User: A glutamate in a loop, with a leucine on one side and a cysteine on the other, stands out at one site on NirD, the nitrite reductase small subunit from an unclassified Salinibacterium. I want to learn what a 63-residue minibinder needs there.
Target: MTLLESPPHHAPPLLFAPQWHTVCSSSELESGWAVAALVGDRQVAIAVVGGEVFAVSHLDPMSGAPVMARGIVGSRRAEGEGHRPTITSPLLKQVYDLRTGRCYNDPDLMLECYPTRVVDGMVEVGVPM
Starting binder: RFPSKEEMTEAFKILKEEYKDSKELQKIFNKYLKDGKLSKREFIKGIAILREKGVYMYFNYNV

The predicted pose of the binder on its target:
Amino acid sequence: MTLLESPPHHAPPLLFAPQWHTVCSSSELESGWAVAALVGDRQVAIAVVGGEVFAVSHLDPMSGAPVMARGIVGSRRAEGEGHRPTITSPLLKQVYDLRTGRCYNDPDLMLECYPTRVVDGMVEVGVPM
Amino acid sequence: RFPSKEEMTEAFKILKEEYKDSKELQKIFNKYLKDGKLSKREFIKGIAILREKGVYMYFNYNV
Repeated sequence: MTLLESPPHHAPPLLFAPQWHTVCSSSELESGWAVAALVGDRQVAIAVVGGEVFAVSHLDPMSGAPVMARGIVGSRRAEGEGHRPTITSPLLKQVYDLRTGRCYNDPDLMLECYPTRVVDGMVEVGVPM
Repeated sequence: RFPSKEEMTEAFKILKEEYKDSKELQKIFNKYLKDGKLSKREFIKGIAILREKGVYMYFNYNV
């Protein structure tokens, strides 16, 4: 059936295949620290915990301020989940899971997360187009 | 801005079709689509579970 559906160019697109950007050498990152980077038009905080790279929004979900890379990178033991990588907002002290973006203090808050990979020693971050 | 319930539901439907060959992900999508109503907390929990499995979604109104 030839569909009479509206053209998709006005529908809200959902991006499942991110646009990958090379950000830095993996050797430039220190475990337990975050750095801020501009990835496309998005401000991103990049952190390493346990040898794994995480990318999250630099914007504090509660204040909207671009501060998350100044947050405390760490881990916490969560019941039934083992050790979880975290970043704590420098302004409001909310603790966010670096893999999922969940907030341990407030279930209504979520930190935006972006996929990461290391290709030939270079850190890449995926962001929506 | 946090997406509306309608936008969240549509996103899960789109992901369900995109990952139709993954029985594991189908169970997750079906669980969150089954009730027909998602609270913000339930949607956040669903997004967190999907991110744990490497599935990311975003909304973009400008194309």
How does this binder meet that glutamate?

Advisor: With Arg51 on its third helix. Arg51 forms a salt bridge with the target's Glu112 and hydrogen-bonds to the backbone of the target's Thr100 and Leu111. On the same helix, Arg41 pairs with the target's Asp108, and Glu52 with the target's Arg84 and Arg99. The first helix lays Ala11, Ile14 and Leu15 on the target's Leu14 and Phe16, while Tyr56 and Tyr58, in the C-terminal loop, cover its Cys113-Tyr114 stretch. The structures are computed, not measured, and so are the outcomes: each effect comes from comparing a structure prediction model's scores for the interfaces.

User: Take R41F + A48S, both on the third helix. What happens?

Advisor: This variant is a predicted loss, so the starting design stays the incumbent. Arg41 packed on the target's Pro107 and Asp108 and formed a salt bridge with Asp108; Phe41 keeps only Pro107. Ser48 still touches Thr100, as Ala48 did. The pose also shifts, and Ala11 and Ile14 lose the target's Leu14. The missing charge at 41 is a likely reason, since phenylalanine cannot pair with an aspartate.

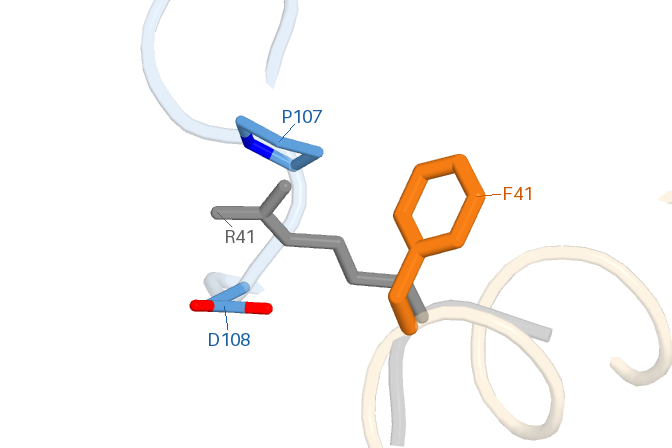
The R41F mutation, with the old arginine in gray, the new phenylalanine in orange and the target's Pro107 and Asp108 in blue. In every panel, a dashed line is a polar contact in that particular model; the discussion ignores those that don't recur across predictions.

User: And R41K + R51L + N60L, which keeps a positive charge at 41 but not at 51?

Advisor: That variant is predicted to bind worse than the incumbent. Lys41 holds on to Pro107 but loses Asp108. Leu51 still packs on the target's Thr100 and Cys113, without the salt bridge to Glu112 or the hydrogen bonds to the Thr100 and Leu111 backbone. In the C-terminal loop, Asn60 had a backbone-to-backbone hydrogen bond with the target's Pro13; Leu60 packs on Phe16 instead. Leucine's lack of charge and polarity at 51 probably hurts, though three mutations arrive together.

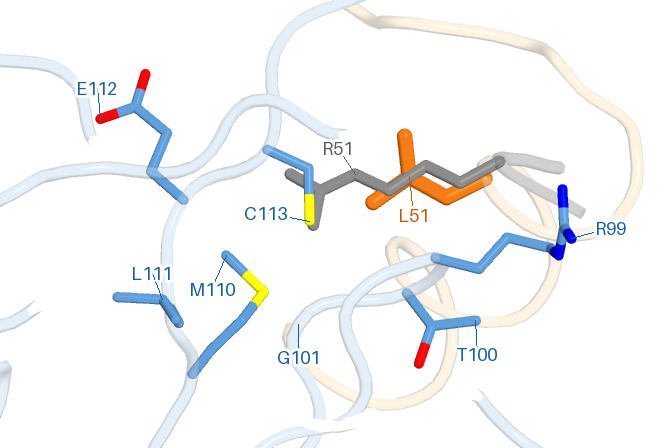
The R51L mutation, among the target's Thr100, Met110, Leu111, Glu112 and Cys113.

User: What about E52T + Y56M + Y58R, one mutation at the end of the third helix and two in the loop after it?

Advisor: A large predicted loss; the incumbent stays. Glu52 had its salt bridges with the target's Arg84 and Arg99, Tyr56 packed on Cys113, Tyr114 and Pro115, and Tyr58 lay on Glu112, Tyr114 and Pro128 while hydrogen-bonding to the backbone of Cys113. The model cannot place the variant reliably, so its new contacts can't be read. One plausible factor is that both aromatic rings are gone.

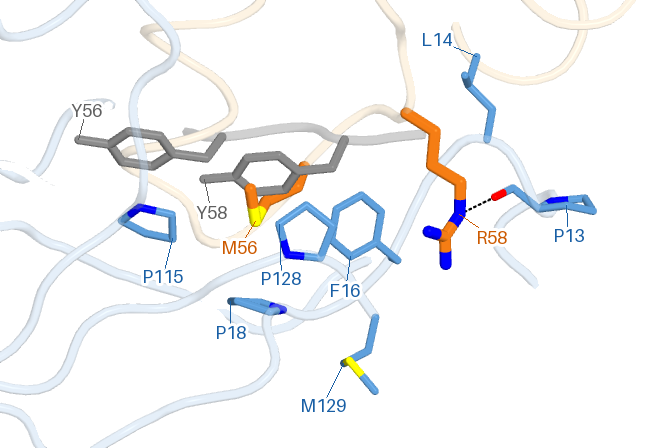
The Y56M and Y58R mutations, near the target's Phe16, Pro115 and Pro128.

User: Now Y19L + M57F. Tyr19 sits in a loop away from the target, and Met57 in the C-terminal loop touches the target's Leu14.

Advisor: It is predicted to be neutral, about level with the incumbent, which is kept. Leu19 makes no steady contact, like Tyr19 before it. Phe57 moves from the target's Leu14 to its neighbor Leu15. The pose shifts, costing Ala11 and Ile14 their packing on Leu14 and Lys40 its hydrogen bond to the backbone of Asp108. Position 57 stays hydrophobic, which may be why little changes.

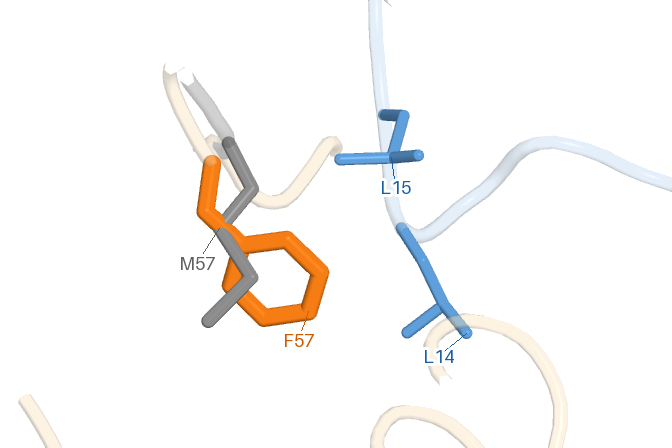
The M57F mutation, beside the target's Leu14 and Leu15.

User: Y56R + M57Q puts polar side chains at two neighboring loop positions. Better or worse?

Advisor: Worse, by prediction, and the incumbent holds. Tyr56 packed on the target's Cys113, Tyr114 and Pro115, and Met57 on Leu14. No dependable placement exists for Arg56 or Gln57. Swapping an aromatic and a hydrophobic side chain for polar ones probably suits this greasy patch poorly, but the two effects can't be separated.

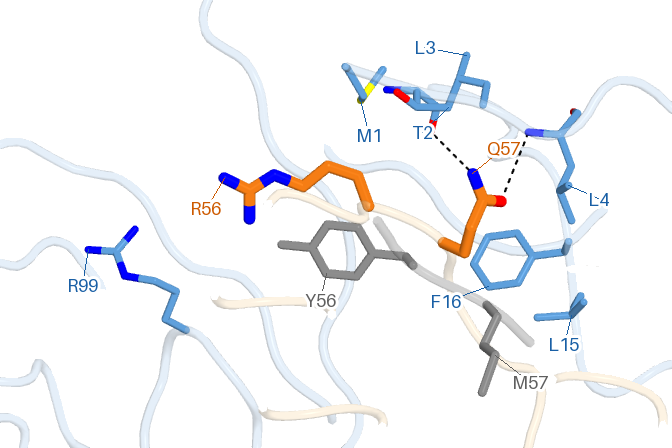
The Y56R and M57Q mutations, near the target's Leu3, Leu4, Leu15 and Phe16.

User: Next, K27E + G46L + A48E + Y58F. Lys27 and Gly46 make no steady target contact, while Ala48 and Tyr58 do.

Advisor: A predicted loss, even though several contacts appear. Glu48 stays on the target's Thr100 and adds a salt bridge with Arg84. Phe58 packs on Phe16, Tyr114, Pro115 and Pro128, and its backbone bonds with that of Leu14. Near the binder's start, Phe2 reaches Asp108 and Met110. Against that, Tyr58's hydrogen bond to the Cys113 backbone disappears, and so does Lys40's to Asp108. Phenylalanine has no hydroxyl, which may matter at 58. The incumbent is unchanged.

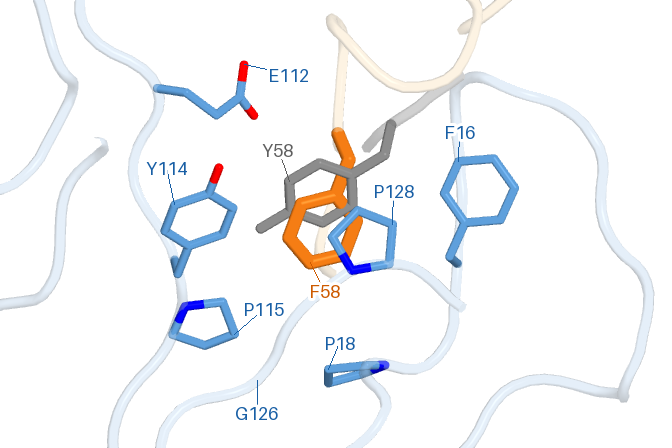
The Y58F mutation, near the target's Phe16, Glu112, Tyr114 and Pro128.

User: And E52F + V63D, where Val63, the final residue, has no steady contact?

Advisor: The variant is predicted to bind worse, leaving the incumbent in place. Glu52 bridged the target's Arg84 and Arg99, and a phenylalanine has no charge to offer them. That is the likeliest reason, but the new pose is too uncertain to show where Phe52 or Asp63 ends up.

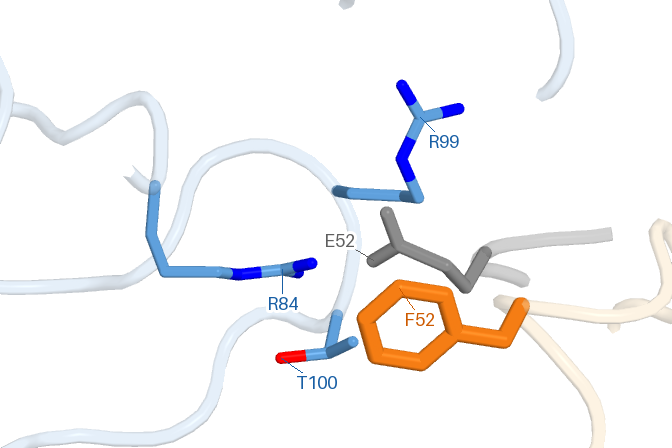
The E52F mutation, facing the target's Arg84, Arg99 and Thr100.

User: P3M + N60D changes both ends of the binder. Pro3 has no steady contact, and Asn60 sits on the target's Pro13. What is the effect?

Advisor: A predicted gain, so this variant becomes the incumbent. Met3 now packs on Pro13, while Asp60 gives up Asn60's contacts with that same residue. Tyr58 trades its packing on Tyr114 for packing on the target's Arg42 and a hydrogen bond to it, and Ala11 leaves Leu14. Methionine's larger hydrophobic surface at position 3 may contribute, but neither mutation was tried alone.

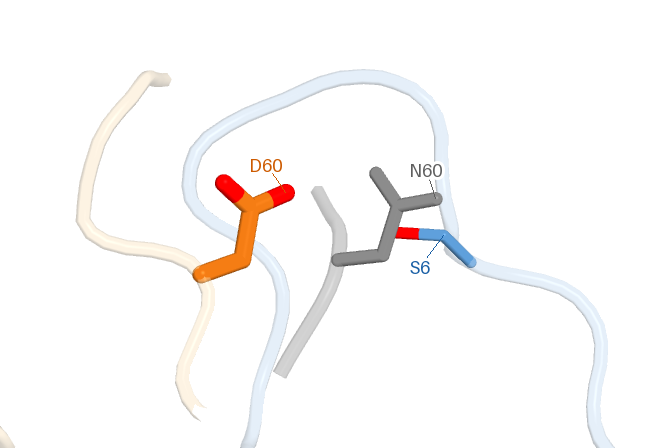
The N60D mutation, with the old binder laid onto the new pose and the target's Ser6 drawn.

User: On that new incumbent, how does E52Y + V55Y do? Val55 follows the third helix and has no steady contact.

Advisor: It gives a large predicted loss, and the incumbent stands. Glu52's salt bridges with the target's Arg84 and Arg99 cannot be made by an uncharged tyrosine, a probable part of the cost. The model offers no reliable pose, so what Tyr52 and Tyr55 touch is unknown.

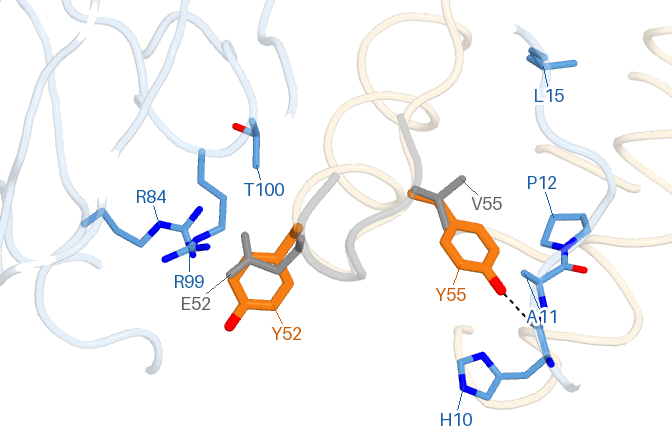
The E52Y and V55Y mutations, near the target's Leu15, Arg84, Arg99 and Thr100.

User: L15D + R41I?

Advisor: Much worse, according to the prediction; nothing is carried forward. The binder's Leu15, on the first helix, packed on the target's own Leu15, and Asp15 has no steady contact. Ile41 keeps Pro107 but loses Asp108 and the salt bridge. As the pose shifts, Glu52 loses Arg99 as well. A hydrophobic contact and a charge pair go together, so the blame can't be divided.

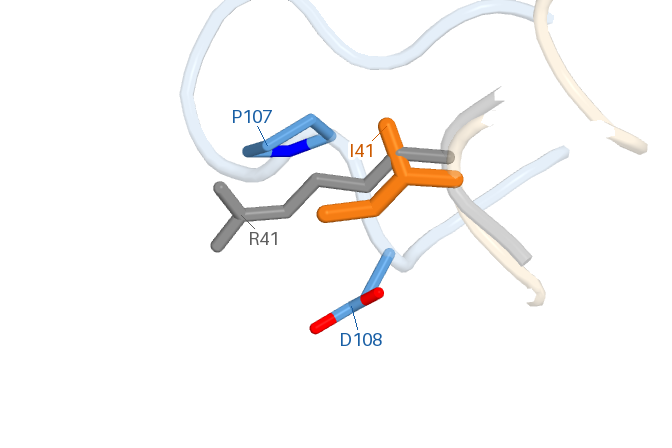
The R41I mutation, beside the target's Pro107 and Asp108.

User: M3Y + L33F? Leu33 is on the second helix, clear of the target.

Advisor: This is a predicted loss, and the incumbent remains. Tyr3 gives up Met3's packing on the target's Pro13 and hydrogen-bonds to Glu112 instead. Phe33 touches nothing steadily, as Leu33 did, and Glu52 loses its bridge to Arg99. The contacts don't settle why the exchange is unfavorable.

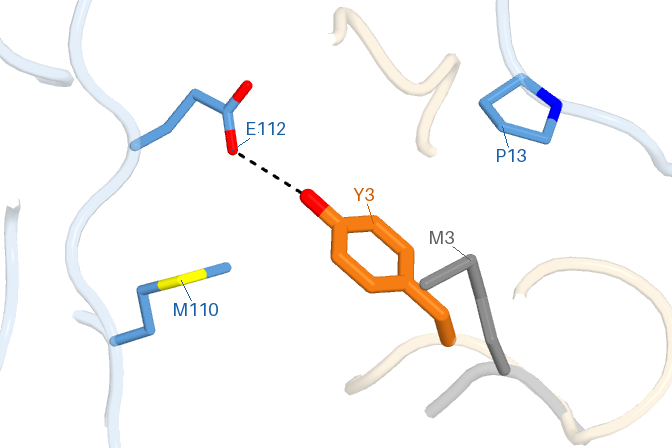
The M3Y mutation, near the target's Pro13, Met110 and Glu112.

User: E7Q + L15V + I47V + E52Q makes four conservative changes on the first and third helices. Do they add up to anything?

Advisor: To a predicted loss; the incumbent is kept. Glu7 hydrogen-bonded to the target's His10 and packed on Pro12, and Gln7 does neither. Val15 misses the target's Leu15, while Val47 still packs on Met110. Gln52 keeps a hydrogen bond to Arg84 but no salt bridge. Tyr58 swings from Arg42 back to Tyr114, and Arg51 loses Met110. Removing the charge at 52 probably weakens the pairing with the arginines, though four mutations share the result.

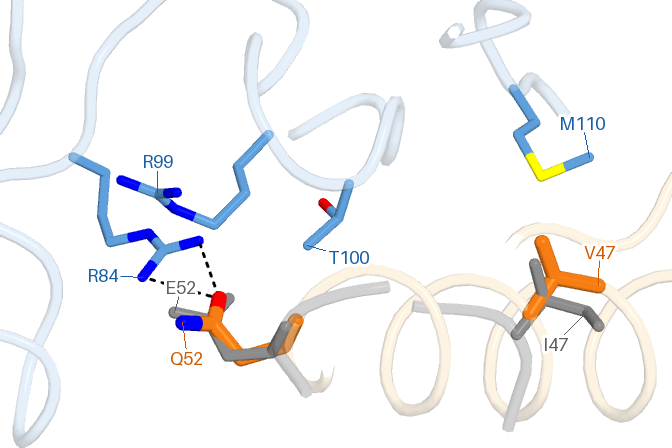
The E52Q and I47V mutations, near the target's Arg84, Arg99, Thr100 and Met110.

User: Y19I + E52M + Y58I?

Advisor: A large predicted loss, with no trustworthy pose to inspect. In the incumbent, Glu52 bridges the target's Arg84 and Arg99. Tyr58 packs on Leu14, Phe16, Arg42 and Pro128 and hydrogen-bonds to Arg42; Tyr19 has no steady contact. Isoleucine has neither a ring nor a hydroxyl, and methionine no charge, so both contact positions plausibly suffer. The incumbent stays.

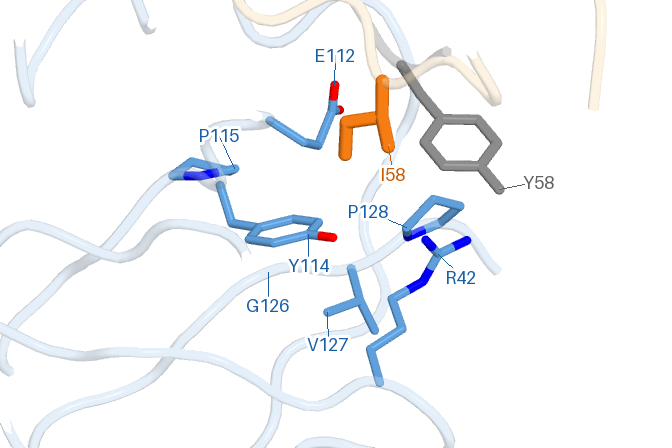
The Y58I mutation, near the target's Arg42, Glu112, Tyr114 and Pro128.

User: R41K + R51M, on the third helix again?

Advisor: The variant is predicted to bind far worse, so the incumbent holds. Arg41's partner was the target's Asp108; Arg51's were Glu112 and the backbone of Thr100 and Leu111. Met51 cannot form a salt bridge, a likely contributor, but the placement is too uncertain to show what Lys41 and Met51 do.

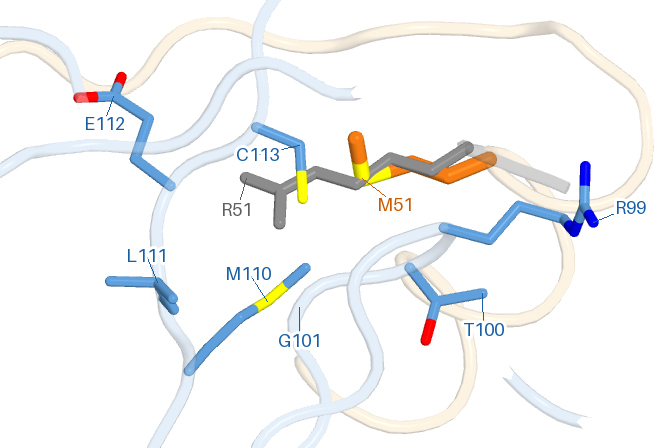
The R51M mutation, among the target's Thr100, Met110, Leu111, Glu112 and Cys113.

User: M3I + E18G + I44V trims three side chains that touch the target. What then?

Advisor: Practically no predicted change, and the incumbent is kept. Ile3 loses the target's Pro13 and Gly18 loses Leu15, but Val44 still packs on Asp108 and Met110. Tyr58 leaves Arg42 for Tyr114, and Lys40 drops its hydrogen bond to the Asp108 backbone. Valine remains hydrophobic, which fits its keeping both contacts at 44.

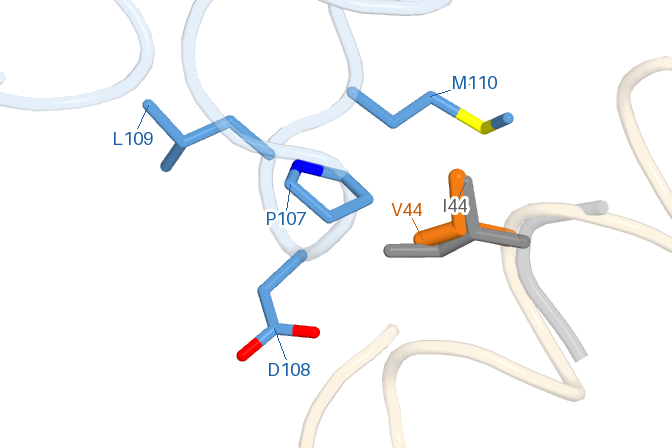
The I44V mutation, near the target's Pro107, Asp108, Leu109 and Met110.

User: R41H + R51Y + Y56M?

Advisor: A large predicted loss; the incumbent stays. Both arginines that paired with the target's acids, Asp108 and Glu112, are replaced, along with Tyr56, which packed on Phe16, Cys113, Tyr114 and Pro115. Losing the charge at 51 is a likely factor. No confident placement shows what the new side chains do.

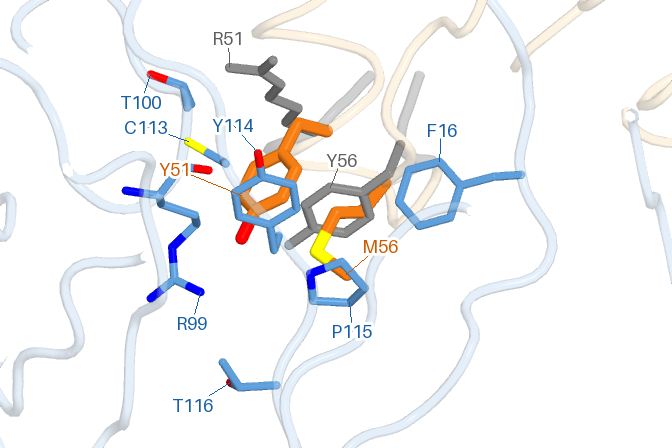
The R51Y and Y56M mutations, with the variant laid onto the earlier design's pose, near the target's Phe16, Thr100, Cys113 and Tyr114.

User: S4N + E18Q + D35E + I47L? Ser4 and Asp35 have no steady contact, Glu18 packs on the target's Leu15, and Ile47 on Met110.

Advisor: This one is a predicted gain and becomes the incumbent. Leu47 keeps Met110, Gln18 leaves Leu15 and only grazes Pro13, and Asn4 and Glu35 stay clear of the target. With a shift in pose, Tyr58 exchanges Arg42 for packing on Tyr114 and a hydrogen bond to the Cys113 backbone. That exchange may help, but no single mutation can be credited.

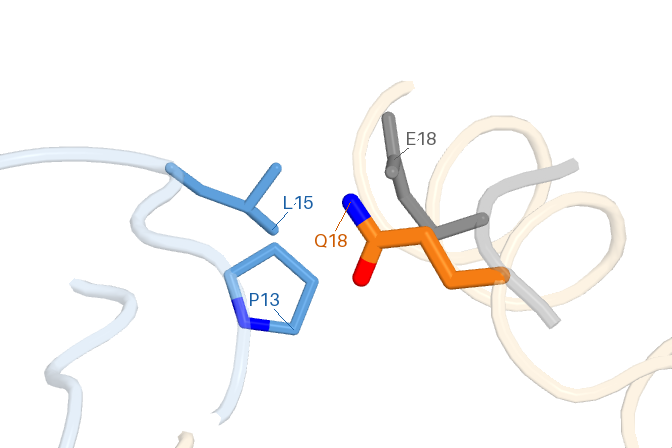
The E18Q mutation, with the old binder laid onto the new pose, near the target's Pro13 and Leu15.

User: And E17K + F43S + G46A, one on the first helix and two on the third, none in steady contact with the target?

Advisor: Another predicted gain, and the variant is carried forward as the incumbent. Lys17, Ser43 and Ala46 make no steady contact either, so the interface doesn't explain the improvement.

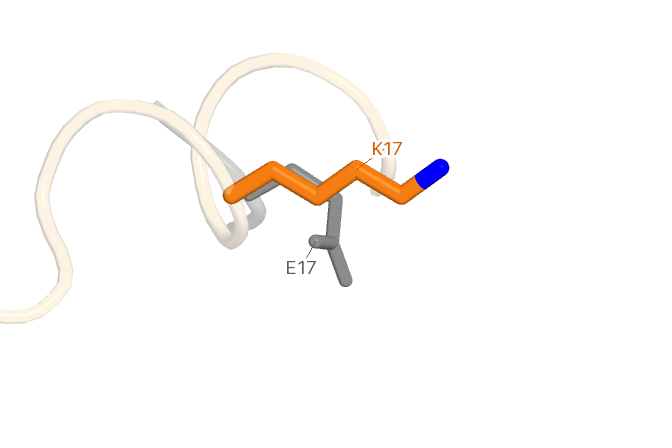
The E17K mutation on the binder's first helix, with no target residue close enough to be drawn.

User: Which design is the overall best, and how does it compare with the start?

Advisor: That latest incumbent, a large predicted gain over the starting design. It carries P3M, S4N, E17K, E18Q, D35E, F43S, G46A, I47L and N60D.
Final binder: RFMNKEEMTEAFKILKKQYKDSKELQKIFNKYLKEGKLSKRESIKALAILREKGVYMYFDYNV

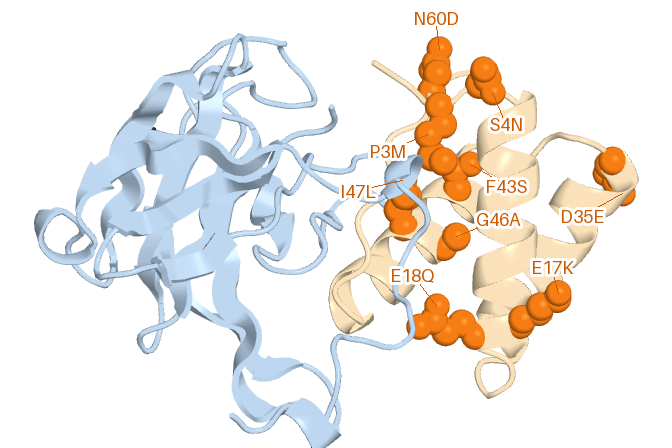
The whole final complex, with the target in pale blue, the binder in pale orange and the side chains that differ from the start as orange spheres.

User: So what does this target want from a binder?

Advisor: The predictions favor charges matched to the target's own. At 41 they favor arginine, facing Asp108: phenylalanine, lysine, isoleucine and histidine all appear in losing variants. At 51 they favor arginine for Glu112 and the nearby backbone, although every replacement there came with a change at 41. At 52 they favor glutamate, facing Arg84; threonine, phenylalanine, tyrosine, methionine and even glutamine all accompany losses.

Around those charges, the site favors tyrosine at 56 and 58, against Cys113, Tyr114 and the nearby prolines. Arginine, and methionine at 56 or isoleucine at 58, came with losses, as did phenylalanine at 58. Hydrophobic side chains suit 15, 44, 47 and 57: leucine at 15, isoleucine or valine at 44, leucine at 47, and methionine or phenylalanine at 57. Small alanine is the choice kept at 48, on Thr100.

What to avoid, then, is an uncharged side chain at 41, 51 or 52, an aspartate at 15, or the loss of the rings at 56 and 58. Most of these mutations were tested in company, so the individual lessons are tentative. Two gains also came with mutations at positions that barely meet the target or don't meet it at all, so contacts alone don't account for everything the predictions favor.